# Changing a nanobody against a molybdopterin converting factor subunit

The target is the molybdopterin converting factor small subunit from Bacillota.

Target sequence: MKVKVRLTGLLAASCGFREKIVELPNDFTIAEAITFMNIPVSGIWIKSSVNGSLKNKSYVLQESDELYLFPIGGGG

Starting nanobody, numbered sequentially rather than by an antibody scheme: QVQLVESGGGLVQAGGSLKVSCAASGRTVSDYTMAWFRQAPGKEREFVSGINGGGILFYADSVKGRFTISRDNTKNTVSLQMDSLKPEDTAVYYCAAYGTDSGGGLPRGYLIYWGQGTQVTVSS

Here is the predicted structure of the unmutated complex.
Amino acid sequence: MKVKVRLTGLLAASCGFREKIVELPNDFTIAEAITFMNIPVSGIWIKSSVNGSLKNKSYVLQESDELYLFPIGGGG
Amino acid sequence: QVQLVESGGGLVQAGGSLKVSCAASGRTVSDYTMAWFRQAPGKEREFVSGINGGGILFYADSVKGRFTISRDNTKNTVSLQMDSLKPEDTAVYYCAAYGTDSGGGLPRGYLIYWGQGTQVTVSS
């Protein structure tokens, strides 16, 4: 499954990319993708959206989804 | 930069076992998420198994309980033990490494490195 992963803010700085098409396991949730890619989320609050809509991290990614991960100021 | 070389492919009868290995050079395998993909003729490449930098394991549903991924940091290799093989497991198996490959003065980024593949053929 190919997913376009886009990062902003601290996540982009930490991971060294802003946008990349990544081959991920089929039926991965957003949470599993974060763990698989070693995206450093400890100690920060992040939001996730798919194709422009906010999604819970339990959302199951689909082929050609655009996954956006971005940090937010706490409590958001 | 990392280079990946797969080995251990071959011909095996259904129900048999085979172990494929991926040797990495240039960087330590524990710095990356290491993964196995496979591609049968006329099909899209599909995920098989992976191990992230922290040691968390991932398996495709089609191979759960039959395949075991392992990492040997001393040999800088990742291996896939394949048991109870089926004809539908026939494919070229590719090793992949996912991670940030930042050098000091060079703009790198998050990259996916691919090996050249090793053929696994399971006869009925």
């Amino acid at each position: 499954m190919k997913v376009k992963v886009r990062l902003t803010g601290l996540l982009a700085a930490s991971c060294g990319f802003r946008e990349k098409i990544v081959e991920l396991p089929n039926d991965f949730t957003i949470a599993e993708a974060i763990t698989f890619m070693n995206i450093p989320v400890s100690g920060i609050w992040i939001k996730s959206s798919v194709n422009g809509s906010l999604k819970n991290k339990s959302y199951v990614l689909q082929e050609s989804d655009e996954l956006y991960l971005f940090p937010i100021g706490g409590g958001g | 930069q990392v280079q990946l070389v797969e080995s251990g492919g071959g011909l095996v009868q259904a129900g048999g076992s085979l172990k494929v290995s991926c040797a990495a050079s240039g960087r330590t395998v524990s710095d990356y998420t290491m993964a196995w993909f496979r591609q049968a003729p006329g099909k899209e490449r599909e995920f098989v198994s992976g191990i992230n930098g922290g040691g968390i394991l991932f398996y495709a549903d089609s191979v759960k309980g039959r395949f075991t991924i392992s990492r040997d940091n001393t040999k800088n290799t990742v291996s896939l033990q394949m048991d109870s093989l089926k004809p539908e497991d026939t494919a070229v198996y590719y090793c992949a490494a996912y991670g940030t490959d930042s050098g000091g003065g060079l703009p790198r980024g998050y990259l996916i490195y691919w090996g050249q593949g090793t053929q696994v053929t399971v006869s009925s």

All structures and binding effects here are computed, so they are plausible estimates rather than measurements.

Trial 1. Taken on its own, Ile112Val appears to be neutral for predicted binding. The binder's Ile112, in the CDR3 loop, only grazes target Val22 and Glu23, and valine, one carbon smaller, makes no lasting contact. There seems to be little to lose by trimming it. The starting design remains the baseline, the best design so far and the one each new change is compared with.

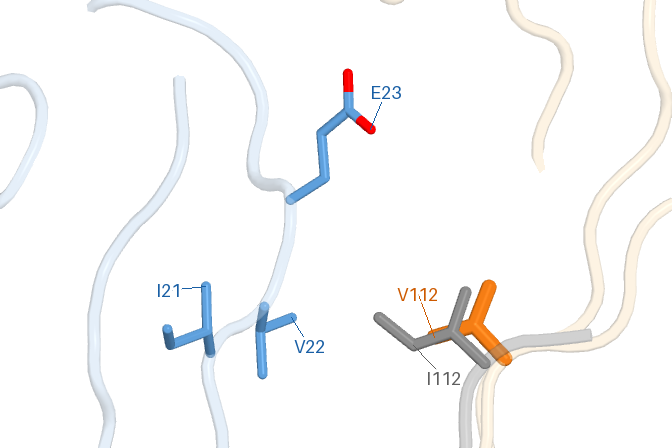
Ile112Val beside target Ile21, Val22 and Glu23, with the old side chain in gray, the new one in orange and the target's residues in blue. Throughout, dashed lines are the polar contacts of just the one model drawn; some don't hold up in repeat predictions, and the text doesn't count them.

Trial 2. Of the baseline and the Thr33Ala variant, the better predicted binder is the baseline, by far. Thr33, in CDR1, rests against target Phe36 and hydrogen bonds to that residue's backbone and to target Asn38. Alanine lacks both the hydroxyl and the branching methyl of threonine, and the variant cannot be placed reliably on the target. The site probably needs threonine's combination of polar bonding and close packing.

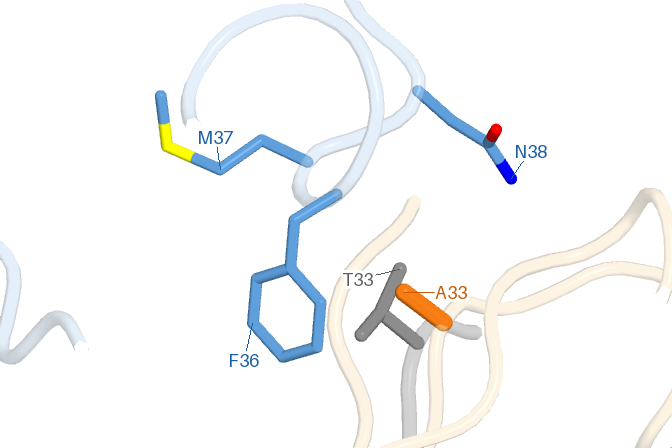
Thr33Ala with target Phe36, Met37 and Asn38.

Trial 3. What Thr33Ala/Gly53Arg does, basically, is cut predicted binding sharply. In the baseline, Gly53 in CDR2 hydrogen bonds through its backbone to target Asn38, also a partner of the binder's Thr33. The variant has no convincing bound position. Since Thr33Ala is already that damaging alone, all we learn about arginine is that it does not rescue the loss.

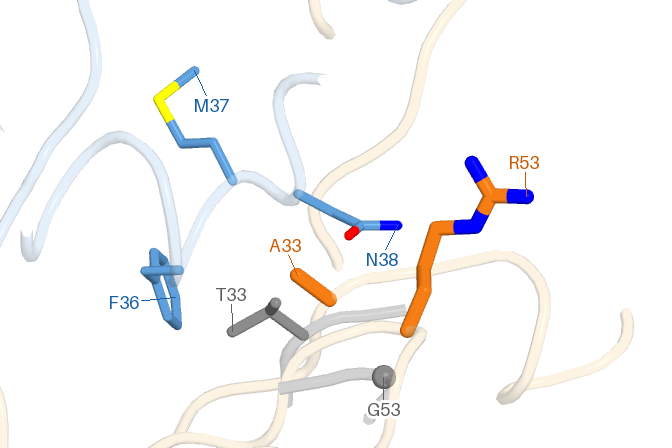
Thr33Ala/Gly53Arg near target Phe36, Met37 and Asn38.

Trial 4. Relative to the baseline, the Thr33Met/Tyr98Ile variant is expected to reduce binding greatly. Tyr98, in CDR3, lies against target Val22 and Phe36 and hydrogen bonds to the backbone of target Glu23. Both changes remove a hydroxyl and reshape a side chain next to that same phenylalanine, which may spoil the fit around it. No dependable complex emerges, and the effects of the two changes cannot be separated.

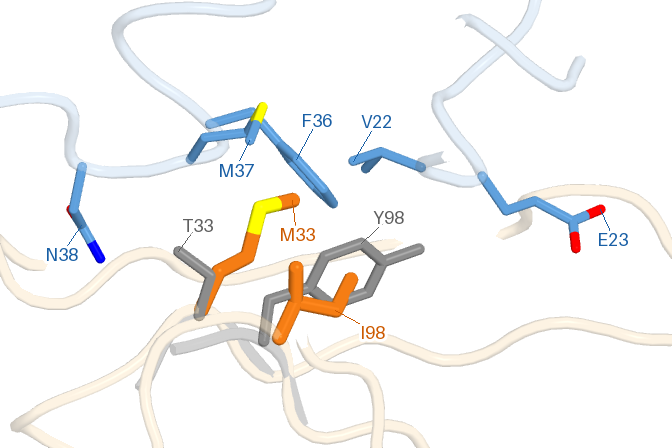
Thr33Met/Tyr98Ile laid onto the baseline's pose, with target Val22, Glu23, Phe36, Met37 and Asn38.

Trial 5. For Phe58Trp/Ile112Glu, the predicted binding verdict is favorable. In CDR2, Trp58 meets target Phe28, Thr35 and Phe36 just as phenylalanine does, and its larger ring system may cover this aromatic patch more fully. Glu112 replaces a marginal contact with packing against target Lys20 and a hydrogen bond to the backbone of target Glu23. Elsewhere, binder Ala35, Thr100 and Pro107 settle against target Phe36, Cys15 and Ser14, respectively. Binder Thr33 and Gly53 lose their hydrogen bonds to target Asn38, and binder Asn52 loses its bond to the target's Thr35 backbone, so those appear dispensable. Neither change is tested alone, and both enter the new baseline.

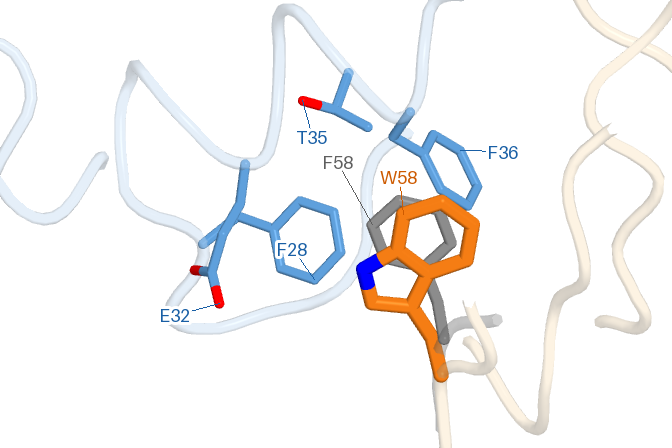
Phe58Trp with target Phe28, Glu32, Thr35 and Phe36.

Trial 6. Taken as a pair, Pro107Leu/Glu112Leu appears to leave modelled binding about where it is. Pro107, in CDR3, gives up its contact with target Ser14, Glu112 gives up target Lys20 and Glu23, and neither leucine finds a steady partner. Binder Thr100 also loses a hydrogen bond to the backbone of target Cys15. These contacts seem to contribute little, which hints, without proving it, that Trp58 matters more in the previous trial. The baseline stays as it is.

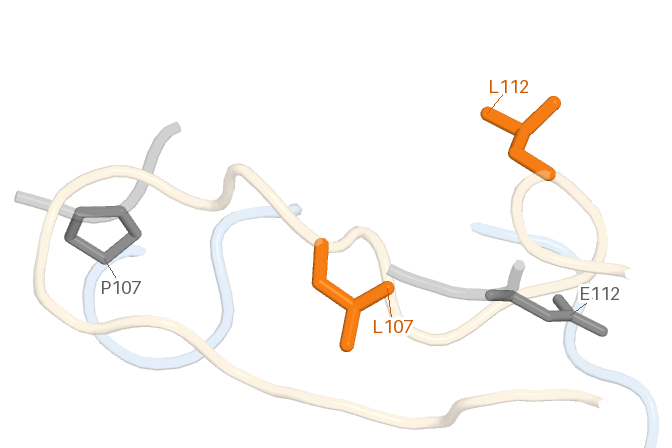
Pro107Leu/Glu112Leu with the old binder laid onto the new pose and no target residue close enough to draw.

Trial 7. Between the baseline and the Thr33Ser/Tyr98Phe variant, the prediction strongly prefers the baseline. Both changes look mild: serine keeps threonine's hydroxyl but drops its methyl, while phenylalanine keeps tyrosine's ring but drops its hydroxyl. Yet the variant finds no trustworthy placement. Thinner packing against target Phe36 could be responsible, as could losing the hydrogen bond to the backbone of target Glu23, or both together.

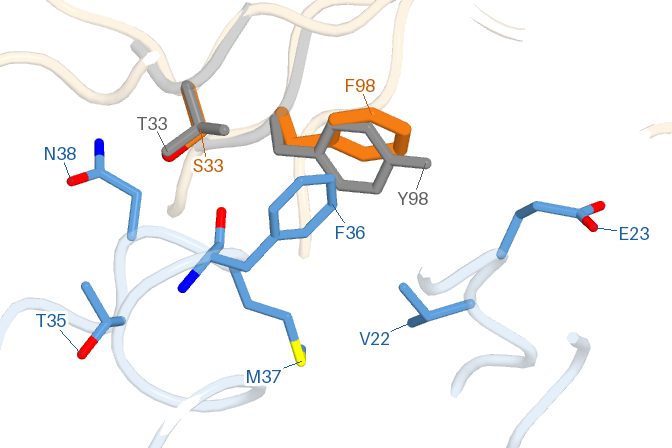
Thr33Ser/Tyr98Phe laid onto the baseline's pose, with target Val22, Glu23 and Thr35 through Asn38.

Trial 8. In short, Ala35Ile/Tyr110Ala weakens predicted binding severely. Ala35, in CDR1, sits against target Phe36, where isoleucine may be too bulky. Tyr110, in CDR3, spreads across target Phe17, Lys20 and Met37 and hydrogen bonds to that methionine's backbone, a reach that alanine cannot match. The bound arrangement becomes uncertain, and either crowding at one position or a gap at the other could explain it.

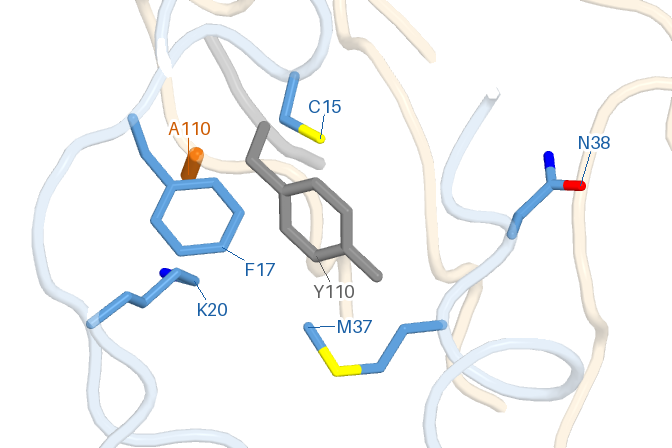
Tyr110Ala laid onto the baseline's pose, with target Cys15, Phe17, Lys20, Met37 and Asn38.

Trial 9. What the Tyr98Arg variant does to computed binding, relative to the baseline, is reduce it greatly. Arginine still hydrogen bonds to the backbone of target Glu23, but the tyrosine's packing against target Val22, Glu23 and Phe36 is gone. Along CDR3, Thr100, Tyr110 and Glu112 lose their hydrogen bonds to the target's backbone, although Tyr110 gains a backbone-to-backbone bond with target Cys15. A flexible, charged side chain is probably a poor match for the nonpolar surface of target Val22 and Phe36.

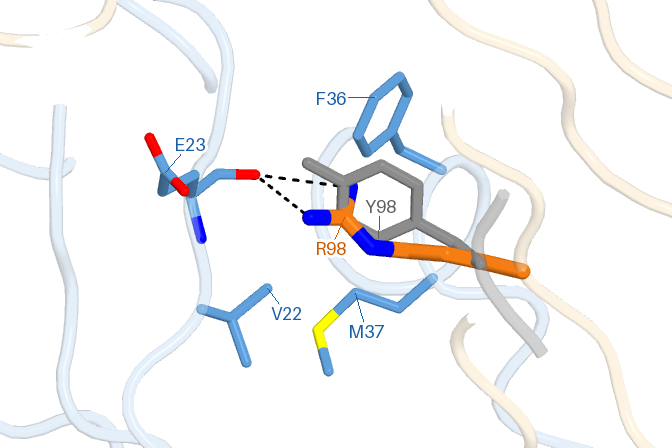
Tyr98Arg with target Val22, Glu23, Phe36 and Met37.

Trial 10. Looking at Ala35Asp, the predicted binding verdict is strongly unfavorable. The binder's alanine offers target Phe36 a small, nonpolar methyl group, and with aspartate there the nanobody has no well-defined position on the target. Aspartate is larger and charged, and stripping water from it to bury it beside a phenylalanine is likely to be costly.

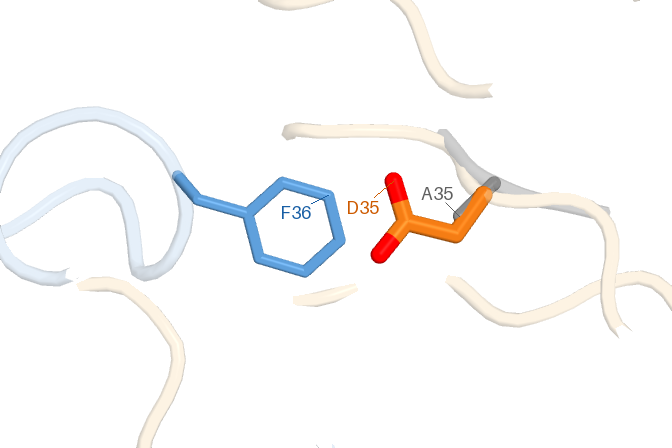
Ala35Asp laid onto the baseline's pose, next to target Phe36.

Trial 11. Taken together, Ile56Arg/Thr100Ile appears to favor binding in the prediction. Ile100, in CDR3, gives up threonine's hydrogen bond to the backbone of target Cys15, but keeps the packing there and extends it to target Pro40. Both are largely nonpolar partners that should suit isoleucine. In CDR2, Arg56 only brushes target Glu32 and Thr35, much as the old isoleucine brushes the latter, so there is no clear salt bridge to credit. Binder Thr33 also regains its hydrogen bond to target Asn38. The contacts point toward position 100 without isolating it, and both changes join the baseline.

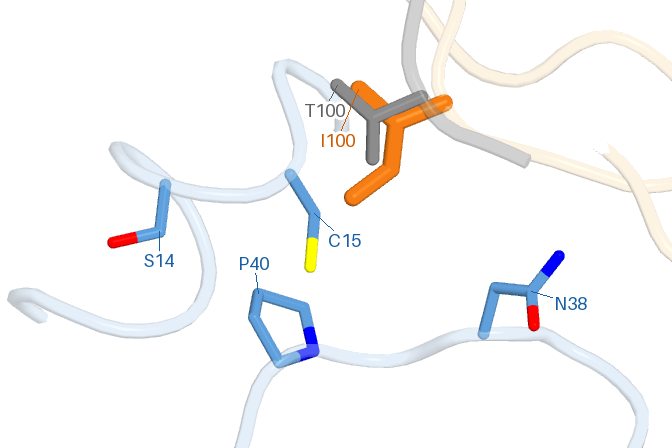
Thr100Ile with target Ser14, Cys15, Asn38 and Pro40.

Trial 12. Of the baseline and the Tyr98Leu/Pro107Ser variant, neither is clearly the better predicted binder. Leu98 stays against target Phe36 but loses the tyrosine's contacts with target Val22, Glu23 and Asn38. Ser107 trades proline's contact with target Ser14 for packing against target Cys15 and a hydrogen bond to its backbone. Among other shifts, binder Asp31 and Asn52 gain hydrogen bonds, binder Ile100 leaves target Pro40, and binder Tyr110 loses its bond to the target's Met37 backbone. Position 98 can apparently manage without a ring in this pairing, perhaps because leucine keeps the nonpolar contact that arginine loses. The baseline is retained.

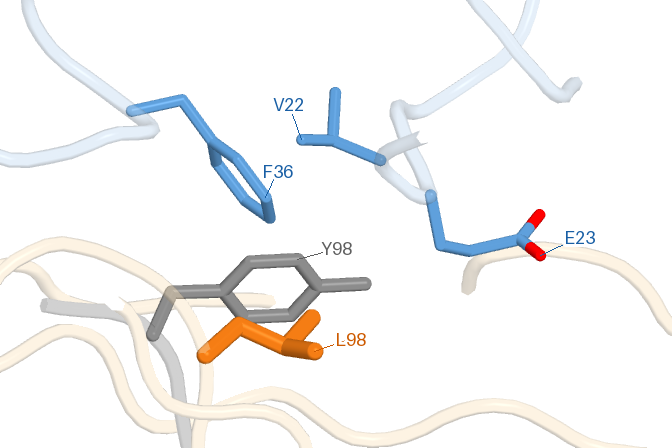
Tyr98Leu with target Val22, Glu23 and Phe36.

Trial 13. What Ala35Tyr/Tyr98Val does is lower expected binding drastically. Both binder positions touch target Phe36 in the baseline, and the variant yields no credible complex. Tyrosine puts a large ring where a methyl group fits, while valine may be too short to reach the phenylalanine as leucine does. Either could account for the loss.

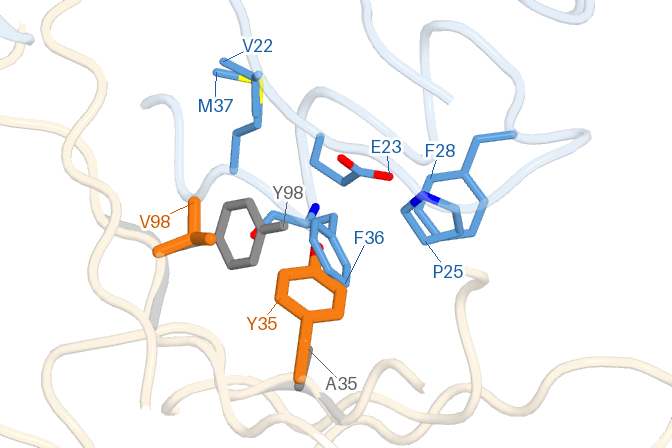
Ala35Tyr/Tyr98Val laid onto the baseline's pose, with target Val22, Glu23, Pro25, Phe28, Phe36 and Met37.

Trial 14. Compared with the baseline, the Ile100Thr/Pro107Arg variant reduces predicted binding. Thr100 still touches target Cys15 but no longer reaches target Pro40, and Arg107 leaves target Ser14 without finding another partner. Binder Thr33 and Tyr98 lose their hydrogen bonds to target Asn38, while binder Asp31 gains one. Since other pairs that replace Pro107 are neutral, the return to threonine is the likelier cause, in line with trial 11, though arginine could carry a cost of its own.

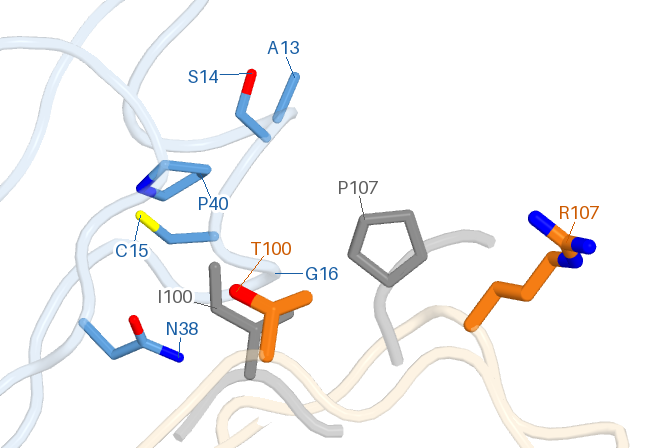
Ile100Thr/Pro107Arg with target Ala13 through Gly16, Asn38 and Pro40.

Trial 15. For Gly109Ser, the computed verdict on binding is favorable. Gly109, in CDR3, makes a backbone-to-backbone hydrogen bond with target Gly16, whereas serine only skims target Cys15 and Gly16. The contact with target Ser14 passes from binder Pro107 to its neighbor Arg108. These contacts do not explain the gain. Serine is less flexible than glycine and might steady the loop, but that is conjecture. Ser109 is carried into the baseline.

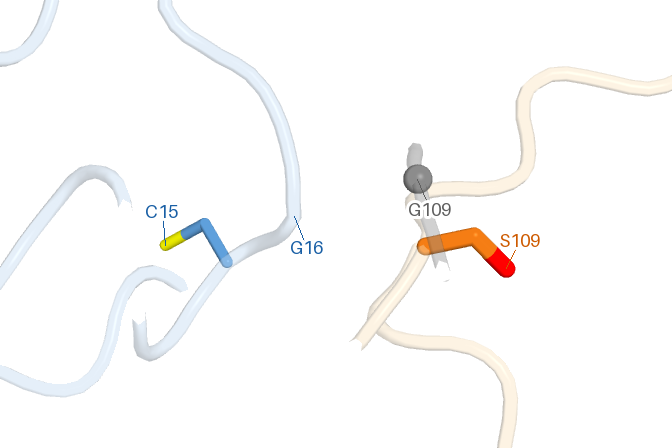
Gly109Ser with target Cys15 and Gly16.

Trial 16. Taken on its own, Tyr110Phe appears to disfavor predicted binding strongly. The ring still lies against target Phe17, Lys20 and Met37, but without the hydroxyl, the hydrogen bond to that methionine's backbone disappears. Phe110 gains a backbone-to-backbone bond with target Cys15, and binder Arg108 loses touch with target Ser14. The hydroxyl may help hold CDR3 in position. However, trial 12 keeps the tyrosine and loses the same bond at no net cost, so that bond may not be the whole explanation. The baseline keeps Tyr110.

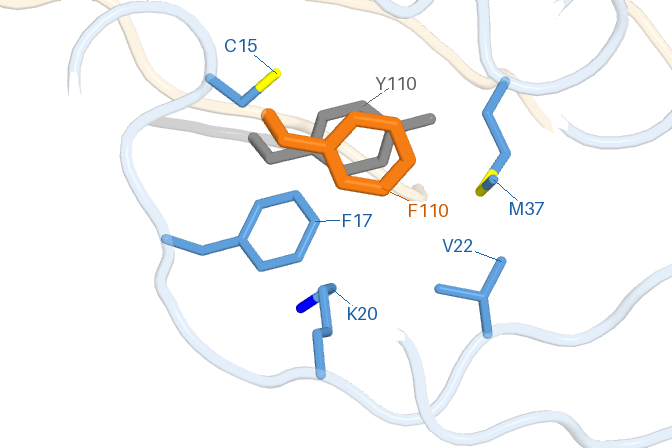
Tyr110Phe with target Cys15, Phe17, Lys20, Val22 and Met37.

The best design overall is the one from trial 15. It carries Ile56Arg/Phe58Trp/Thr100Ile/Gly109Ser/Ile112Glu, has a confidently modelled interface, and is predicted to bind far better than the starting nanobody.

Final sequence: QVQLVESGGGLVQAGGSLKVSCAASGRTVSDYTMAWFRQAPGKEREFVSGINGGGRLWYADSVKGRFTISRDNTKNTVSLQMDSLKPEDTAVYYCAAYGIDSGGGLPRSYLEYWGQGTQVTVSS

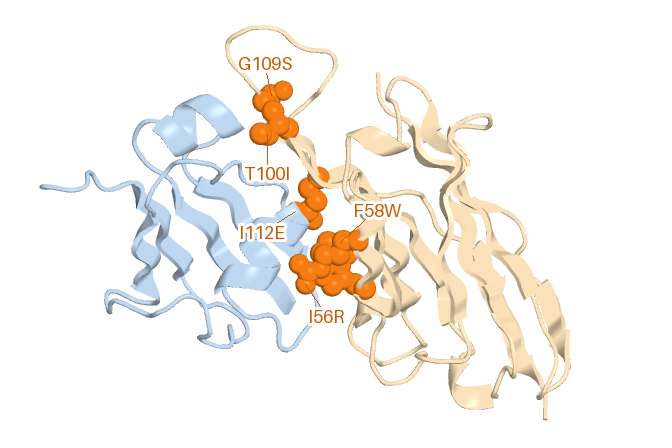
The whole final complex, with the target in pale blue, the binder in pale orange and the side chains that differ from the start as orange spheres.

The predictions favor a binder that fits closely around target Phe36, which is touched by binder Thr33, Ala35, Phe47, Trp58 and Tyr98. They favor threonine at binder position 33, where it both packs and hydrogen bonds, and a small nonpolar side chain at 35. Every variant that replaces either fares far worse, though only Thr33Ala and Ala35Asp are tested alone. A large aromatic suits position 58. Position 98 seems to need an uncharged side chain that packs well against the phenylalanine: tyrosine serves, and so does leucine when paired with Ser107.

Along the rest of CDR3, the predictions favor tyrosine, hydroxyl included, at position 110 against target Phe17, Lys20 and Met37. They also favor serine over glycine at 109, and probably isoleucine at 100 against target Cys15 and Pro40. Binder positions 107 and 112 look tolerant, and 56 sits at the margin of the interface. The changes to avoid, as modelled, are replacing Thr33, putting a charge at 35 or 98, removing the hydroxyl of Tyr110 and, less certainly, adding bulk at 35.